# Side-chain swaps in a minibinder against a putative restriction endonuclease domain

The surface this binder covered was made of a loop, the helix that follows it, and a neighboring patch of strand and helix, with both nonpolar and charged side chains. It belongs to a putative restriction endonuclease domain-containing protein, and the binder was a 69-residue helical minibinder.

Target sequence: MSISHPITADQLWKTPRDGMRHELVRGELKIMSPAGSEHGAIIAEITAFLLPFVKSHKLGTVFGAETGFKIATDPDTVRAPDVAFVRRERIPQTGLPKAFWPGAPDLAVEVVSPGDTVDEVDEKVADWLGAGTKVVWIVKPKTRTVAVHFAPNAQTILTADEEIDGGELVPGFRCRVGDLFPQ

Starting binder sequence: MPHLTPGQRRAIRADLEALAAKYKGLTWEEVDEELDAILEKFGVDKADVDPKGTLDAPNAFFALREALS

Here is the predicted structure of the unmutated complex.
Amino acid sequence: MSISHPITADQLWKTPRDGMRHELVRGELKIMSPAGSEHGAIIAEITAFLLPFVKSHKLGTVFGAETGFKIATDPDTVRAPDVAFVRRERIPQTGLPKAFWPGAPDLAVEVVSPGDTVDEVDEKVADWLGAGTKVVWIVKPKTRTVAVHFAPNAQTILTADEEIDGGELVPGFRCRVGDLFPQ
Amino acid sequence: MPHLTPGQRRAIRADLEALAAKYKGLTWEEVDEELDAILEKFGVDKADVDPKGTLDAPNAFFALREALS
């Protein structure tokens, strides 16, 4: 049995692209196939609601899918959320870094795919919140709901007829949950 | 909850215990499918478990298990 060393975030950043999605979890590379059509369409809808509001109110930066966030070191963890938001106060005046974002986003959004296990999603929520993310949205296409997490073992479930409230992170943002899902 | 015979209650509890032992390694879709199969097998309406339709499959499964305990 060979002994392997943990992969670092720098090594992942320098890895040639192969058309797959990559994350680094405590030094171990995780490779995932491209997302499904419904998943991609929901991400586009979330971004279309969130991004214009955030820009017009100068609240920060919204990040699209496959943006790496380095949330732990030695061993390194780099997670790629489906959508993320970082508050304006955390954006360097010199602009966005070219590489992965150093640290956790203030908001992470994860859209559940048919292949995701219950444990895998629970682990993501715990990793985000443990790294300092303030709010995680778990978007569930099957039930057309959003679970809002402020703590690892607690959630508020919003139904299709209810609205997501941006709270203190995205003040004044409201979006009907049902509008996130394709017809 | 629907009225179930003592034998039906034992059988549905056994099925729920089997699902409980493995559900975290299943996808949401797989948990939902197994729960639906259990409900159909015993003639239990999903609306009796989740009348508001707000529970994902794992939470609906836990609600049913609690109601039968």

All structures and effects on binding described here were predicted by computer, and none was measured at the bench. Each variant was made from the running best and compared with it, and every swap was in the binder.

## G25K and E29L

Together, G25K and E29L were predicted to strengthen binding, and this variant became the running best. The starting design could not be placed reliably on the target. Now binder Lys25, in helix 1, formed a salt bridge with target Asp119. Binder Leu29, in helix 2, rested against target Pro114 and shared a backbone hydrogen bond with it. Lysine complements an acid and leucine suits a nonpolar proline ring, so either swap could have helped.

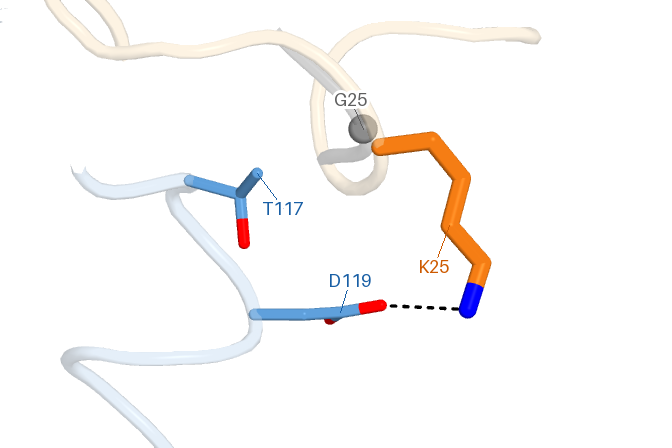
G25K beside target Thr117 and Asp119, with the old side chain in gray, the new one in orange and target residues in blue. Dashes in these pictures mark polar contacts in a single prediction; the text counts only contacts that most of the models share.

## L55Y

L55Y left predicted binding about the same and was not kept. Leucine and tyrosine alike only grazed target Thr143 from this binder loop, so the larger ring probably had little to engage.

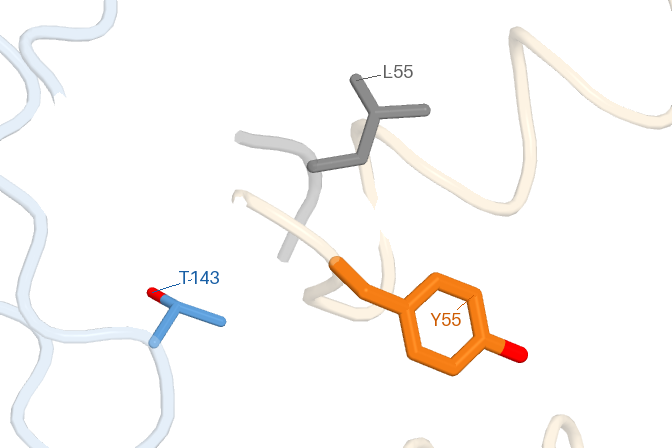
L55Y with target Thr143.

## Y23R and L26A

With Y23R and L26A, the modelled interaction got far weaker, and both were dropped. Binder Tyr23, in helix 1, had leaned on target Val118, while loop residue Leu26 had made a backbone hydrogen bond to the same valine. The variant had no dependable placement. A charge beside a nonpolar side chain could have been responsible, as could the loss of leucine's bulk from the loop.

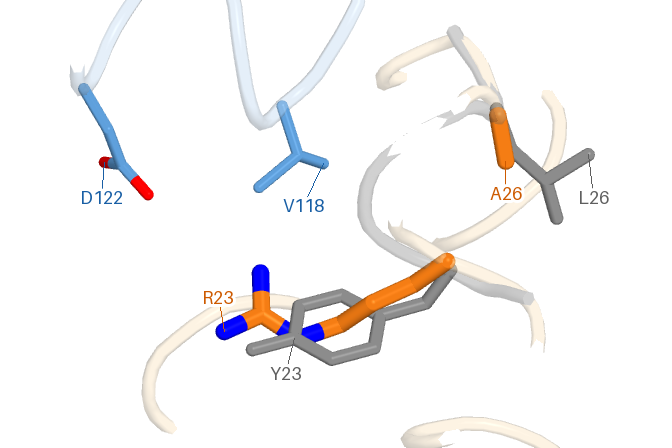
Y23R and L26A with target Val118 and Asp122.

## L29I and K52Q

The variant carrying L29I and K52Q came out roughly level in the prediction, so the running best stood. Binder Ile29 still lay against target Pro114, but the hydrogen bonds to that proline's backbone from binder residues 29 and 27 disappeared, apparently at little net cost. Binder loop position 52 made no lasting target contact with either side chain.

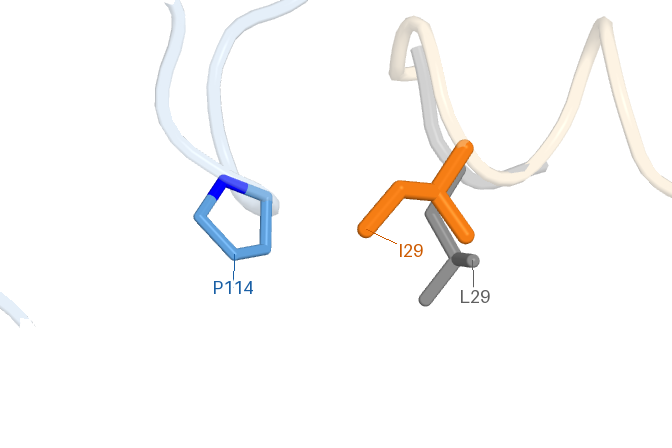
L29I with target Pro114.

## T27I

T27I was predicted to weaken binding greatly and was discarded. Binder Thr27, in the loop before helix 2, had hydrogen-bonded to the backbone of target Pro114 and nestled against Gly115 and Asp116. With isoleucine, the binder's position became uncertain. Isoleucine is branched like threonine but is larger and has no hydroxyl, which suggests that this spot suited a small polar group.

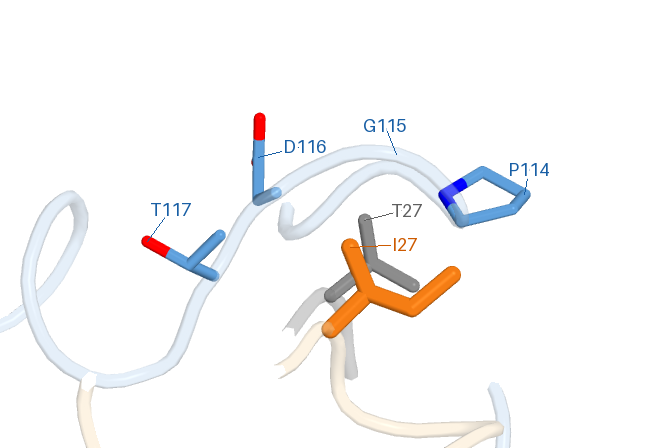
T27I with target Pro114, Gly115, Asp116 and Thr117.

## T27L and L55Q

Pairing T27L with L55Q put the variant far behind in the prediction, and neither swap was retained. Binder Thr27 had fitted against the target loop and Leu55 had brushed target Thr143, but no reliable arrangement emerged after the swaps. The earlier single swaps made position 27 the likelier cause, although a cost from Gln55 could not be excluded.

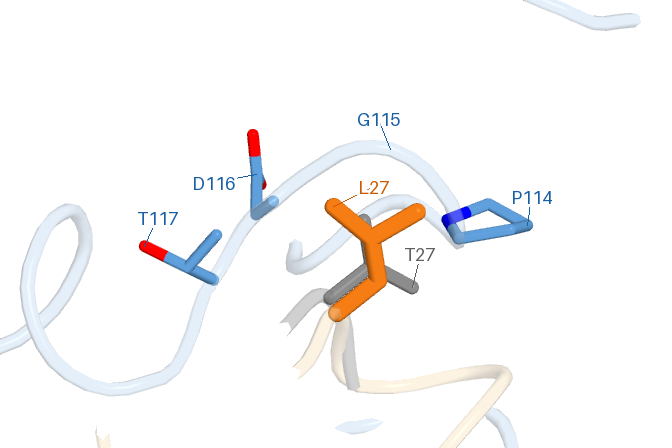
T27L with target Pro114, Gly115, Asp116 and Thr117.

## L26Y and D32Q

L26Y with D32Q weakened the modelled interaction, leaving the running best unchanged. Binder Asp32, in helix 2, had formed a salt bridge with target Lys142, and binder Leu26 had bonded through its backbone to target Val118. The variant could not be positioned with confidence. Neutral glutamine cannot form a salt bridge, a plausible cost, but the bulky tyrosine may also have contributed.

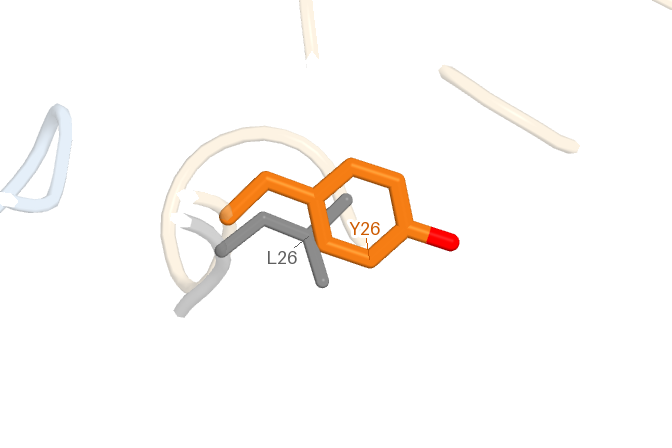
L26Y, with no target residue near enough to be drawn.

## W28Y

W28Y came out far ahead in the prediction and became the running best. Binder Trp28, in helix 2, had pressed against target Val112, Asp116, Thr117, Val118, Val121 and Lys140, with a backbone hydrogen bond to Asp116. Tyrosine gave up Lys140, kept the rest, and added a backbone hydrogen bond with target Pro114.

The new bond joined backbone to backbone, so it did not involve tyrosine's hydroxyl. The smaller ring may have let the main chain settle against the target loop while still covering the valines.

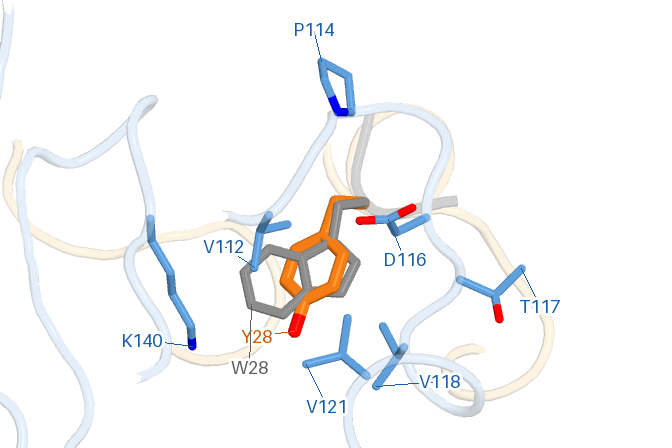
W28Y with target Val112, Pro114, Asp116, Thr117, Val118, Val121 and Lys140.

## L29T and V31T

Predicted binding weakened with L29T and V31T, so both were set aside. Binder Thr29 kept leucine's contacts with target Pro114 and added a hydrogen bond to its backbone, but binder Tyr28 lost its own bond to that proline. Binder position 31, in helix 2, only skimmed target Val118 before and after. The added hydrogen bond may not have repaid the lost one and the reduction in nonpolar surface.

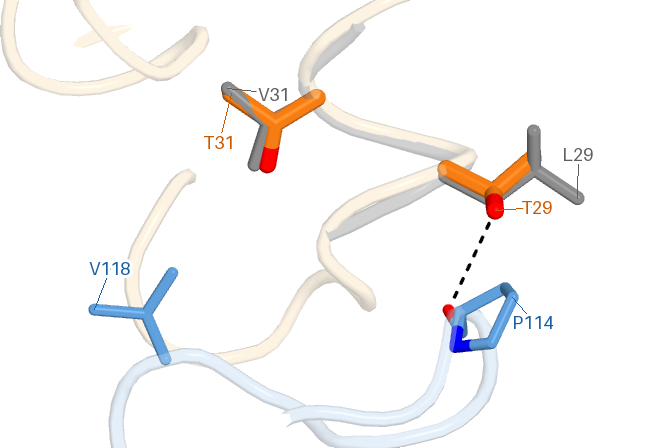
L29T and V31T with target Pro114 and Val118.

## T27L and D32E

The combination of T27L and D32E fell behind in the prediction and was not carried forward. Binder Thr27 had touched target Gly115 and Asp116, whereas leucine reached only Gly115. Binder Glu32 preserved the salt bridge to target Lys142 but lost aspartate's close packing, and binder Tyr28 gained contact with target Pro114.

In this running best, Thr27 no longer showed its hydrogen bond to Pro114. A poorer fit of one or both longer side chains was therefore the more plausible explanation.

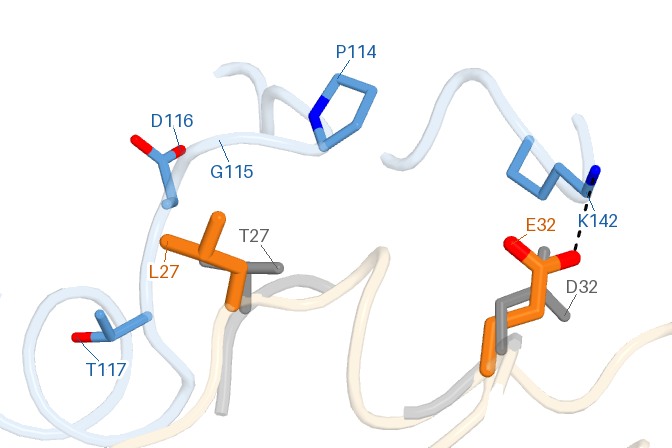
T27L and D32E with target Pro114, Gly115, Asp116, Thr117 and Lys142.

## A57G and N59Q

With A57G and N59Q, the modelled interaction got stronger, and both joined the running best. These positions lay in binder helix 3. Residue 57 had no persistent target contact in either form, and glutamine at 59, like asparagine, only brushed target Lys140, Gln155 and Ile157. The contacts did not explain the gain.

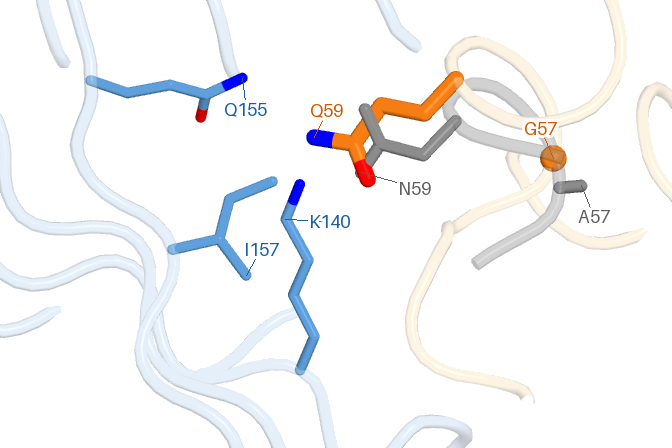
A57G and N59Q with target Lys140, Gln155 and Ile157.

## V31L and L39R

V31L and L39R were predicted to strengthen binding and were carried forward together. In binder helix 2, Leu31 grazed target Val118 just as valine had, and neither leucine nor arginine at 39 held a target contact. An effect within the binder itself was possible, but the interface offered no clear reason.

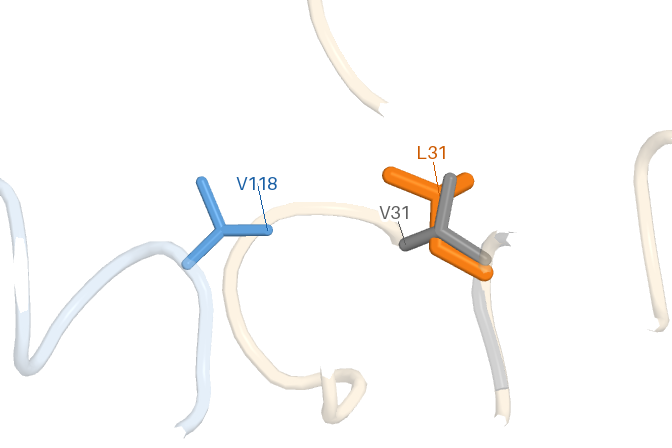
V31L with target Val118.

## L26Y and T54P

The variant with L26Y and T54P came out behind in the prediction and was dropped. Binder Tyr26 kept the backbone bond to target Val118. Binder loop residue Thr54 had rested on target Thr145 and Thr159, while proline met Thr143 instead.

Binder Lys52 gained a hydrogen bond to target Ile157's backbone, contact with Thr159 and a salt bridge with Glu162. Meanwhile, binder Lys24 and Tyr28 lost their packing against target Asp119 and Asp116, respectively, and binder Lys46 was no longer near the like charge of target Lys142. Proline may have reshaped its loop at the expense of the fit elsewhere, though its effect could not be separated from tyrosine's.

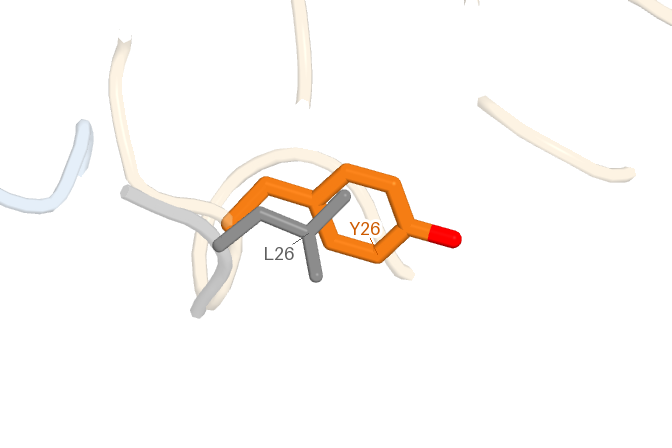
L26Y, with no target residue close enough to appear.

## L26F and L29V

L26F plus L29V made the modelled interaction weaker, and the running best stayed. Binder residue 26 retained its backbone bond to target Val118, residue 29 retained its bond and packing with target Pro114, and binder Lys24 gained contact with Val118. These contacts did not account for the loss. Every variant with an aromatic residue at 26 had fallen behind, though always alongside another swap.

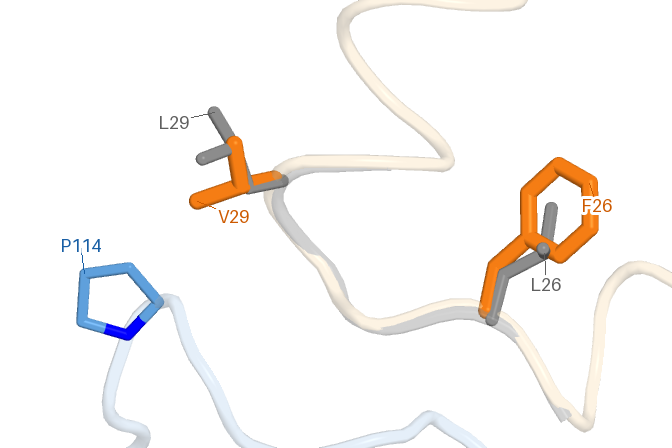
L26F and L29V with target Pro114.

## D32W and P58A

D32W and P58A were predicted to weaken binding sharply, and neither was kept. Binder Trp32 still touched target Lys142 but could not replace aspartate's salt bridge. Binder Ala58, in helix 3, met target Val118 as proline had, while binder Tyr28 lost its packing on target Asp116. The missing charge pair was a likely contributor, although removing a rigid proline could also have mattered.

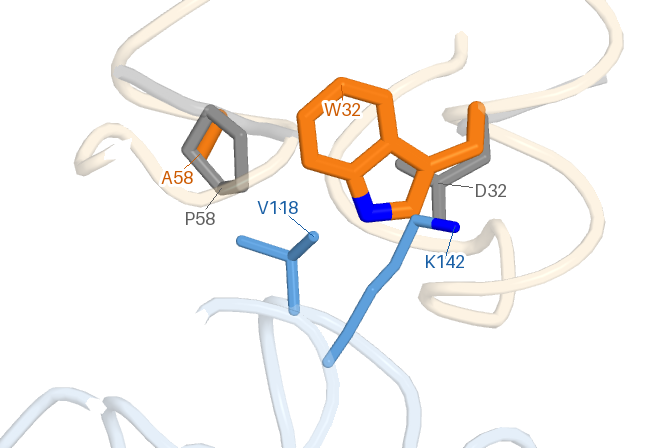
D32W and P58A with target Val118 and Lys142.

## The final design

The best design overall carried G25K, W28Y, E29L, V31L, L39R, A57G and N59Q. It came out far ahead of the start in the prediction, with a confidently modelled interface.

Final binder sequence: MPHLTPGQRRAIRADLEALAAKYKKLTYLELDEELDAIREKFGVDKADVDPKGTLDGPQAFFALREALS

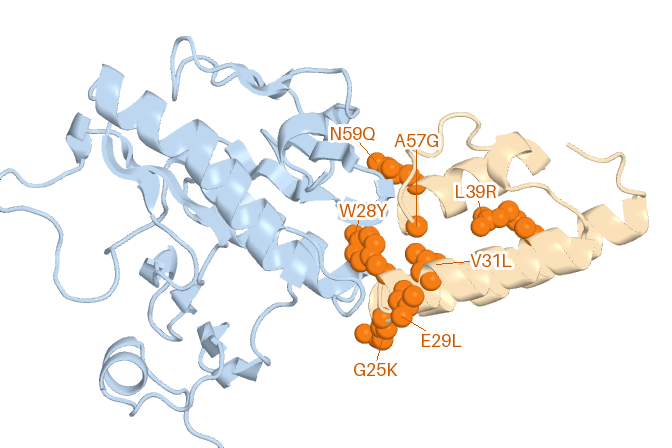
The whole final complex, with the target in pale blue, the binder in pale orange and side chains that differ from the start as orange spheres.

## What this target wants from a binder

The predictions favored a binder whose residues 23 to 29 followed the target from Pro114 to Asp119, joined by backbone hydrogen bonds. Tyrosine at 28, lying against the target's valines, was the only gain traced to a single swap. Around it, the favored binder had small, polar Thr27, nonpolar leucine or isoleucine at 29 against target Pro114, and Tyr23 and Pro58 against target Val118.

Complementary charges surrounded this core, with binder Lys25 facing target Asp119, binder Asp32 facing target Lys142, and the untested binder Asp56 facing target Lys140. Binder Thr54 and Gln59 extended the interface to target Thr145, Thr159 and Ile157.

The predictions disfavored larger nonpolar side chains at binder position 27. On the less direct evidence of paired swaps, they also disfavored replacing Leu26 or Asp32, and cast doubt on arginine at 23, threonines at 29 and 31, and proline at 54. An extra hydrogen bond or salt bridge did not ensure stronger predicted binding when Tyr28 lost part of its fit.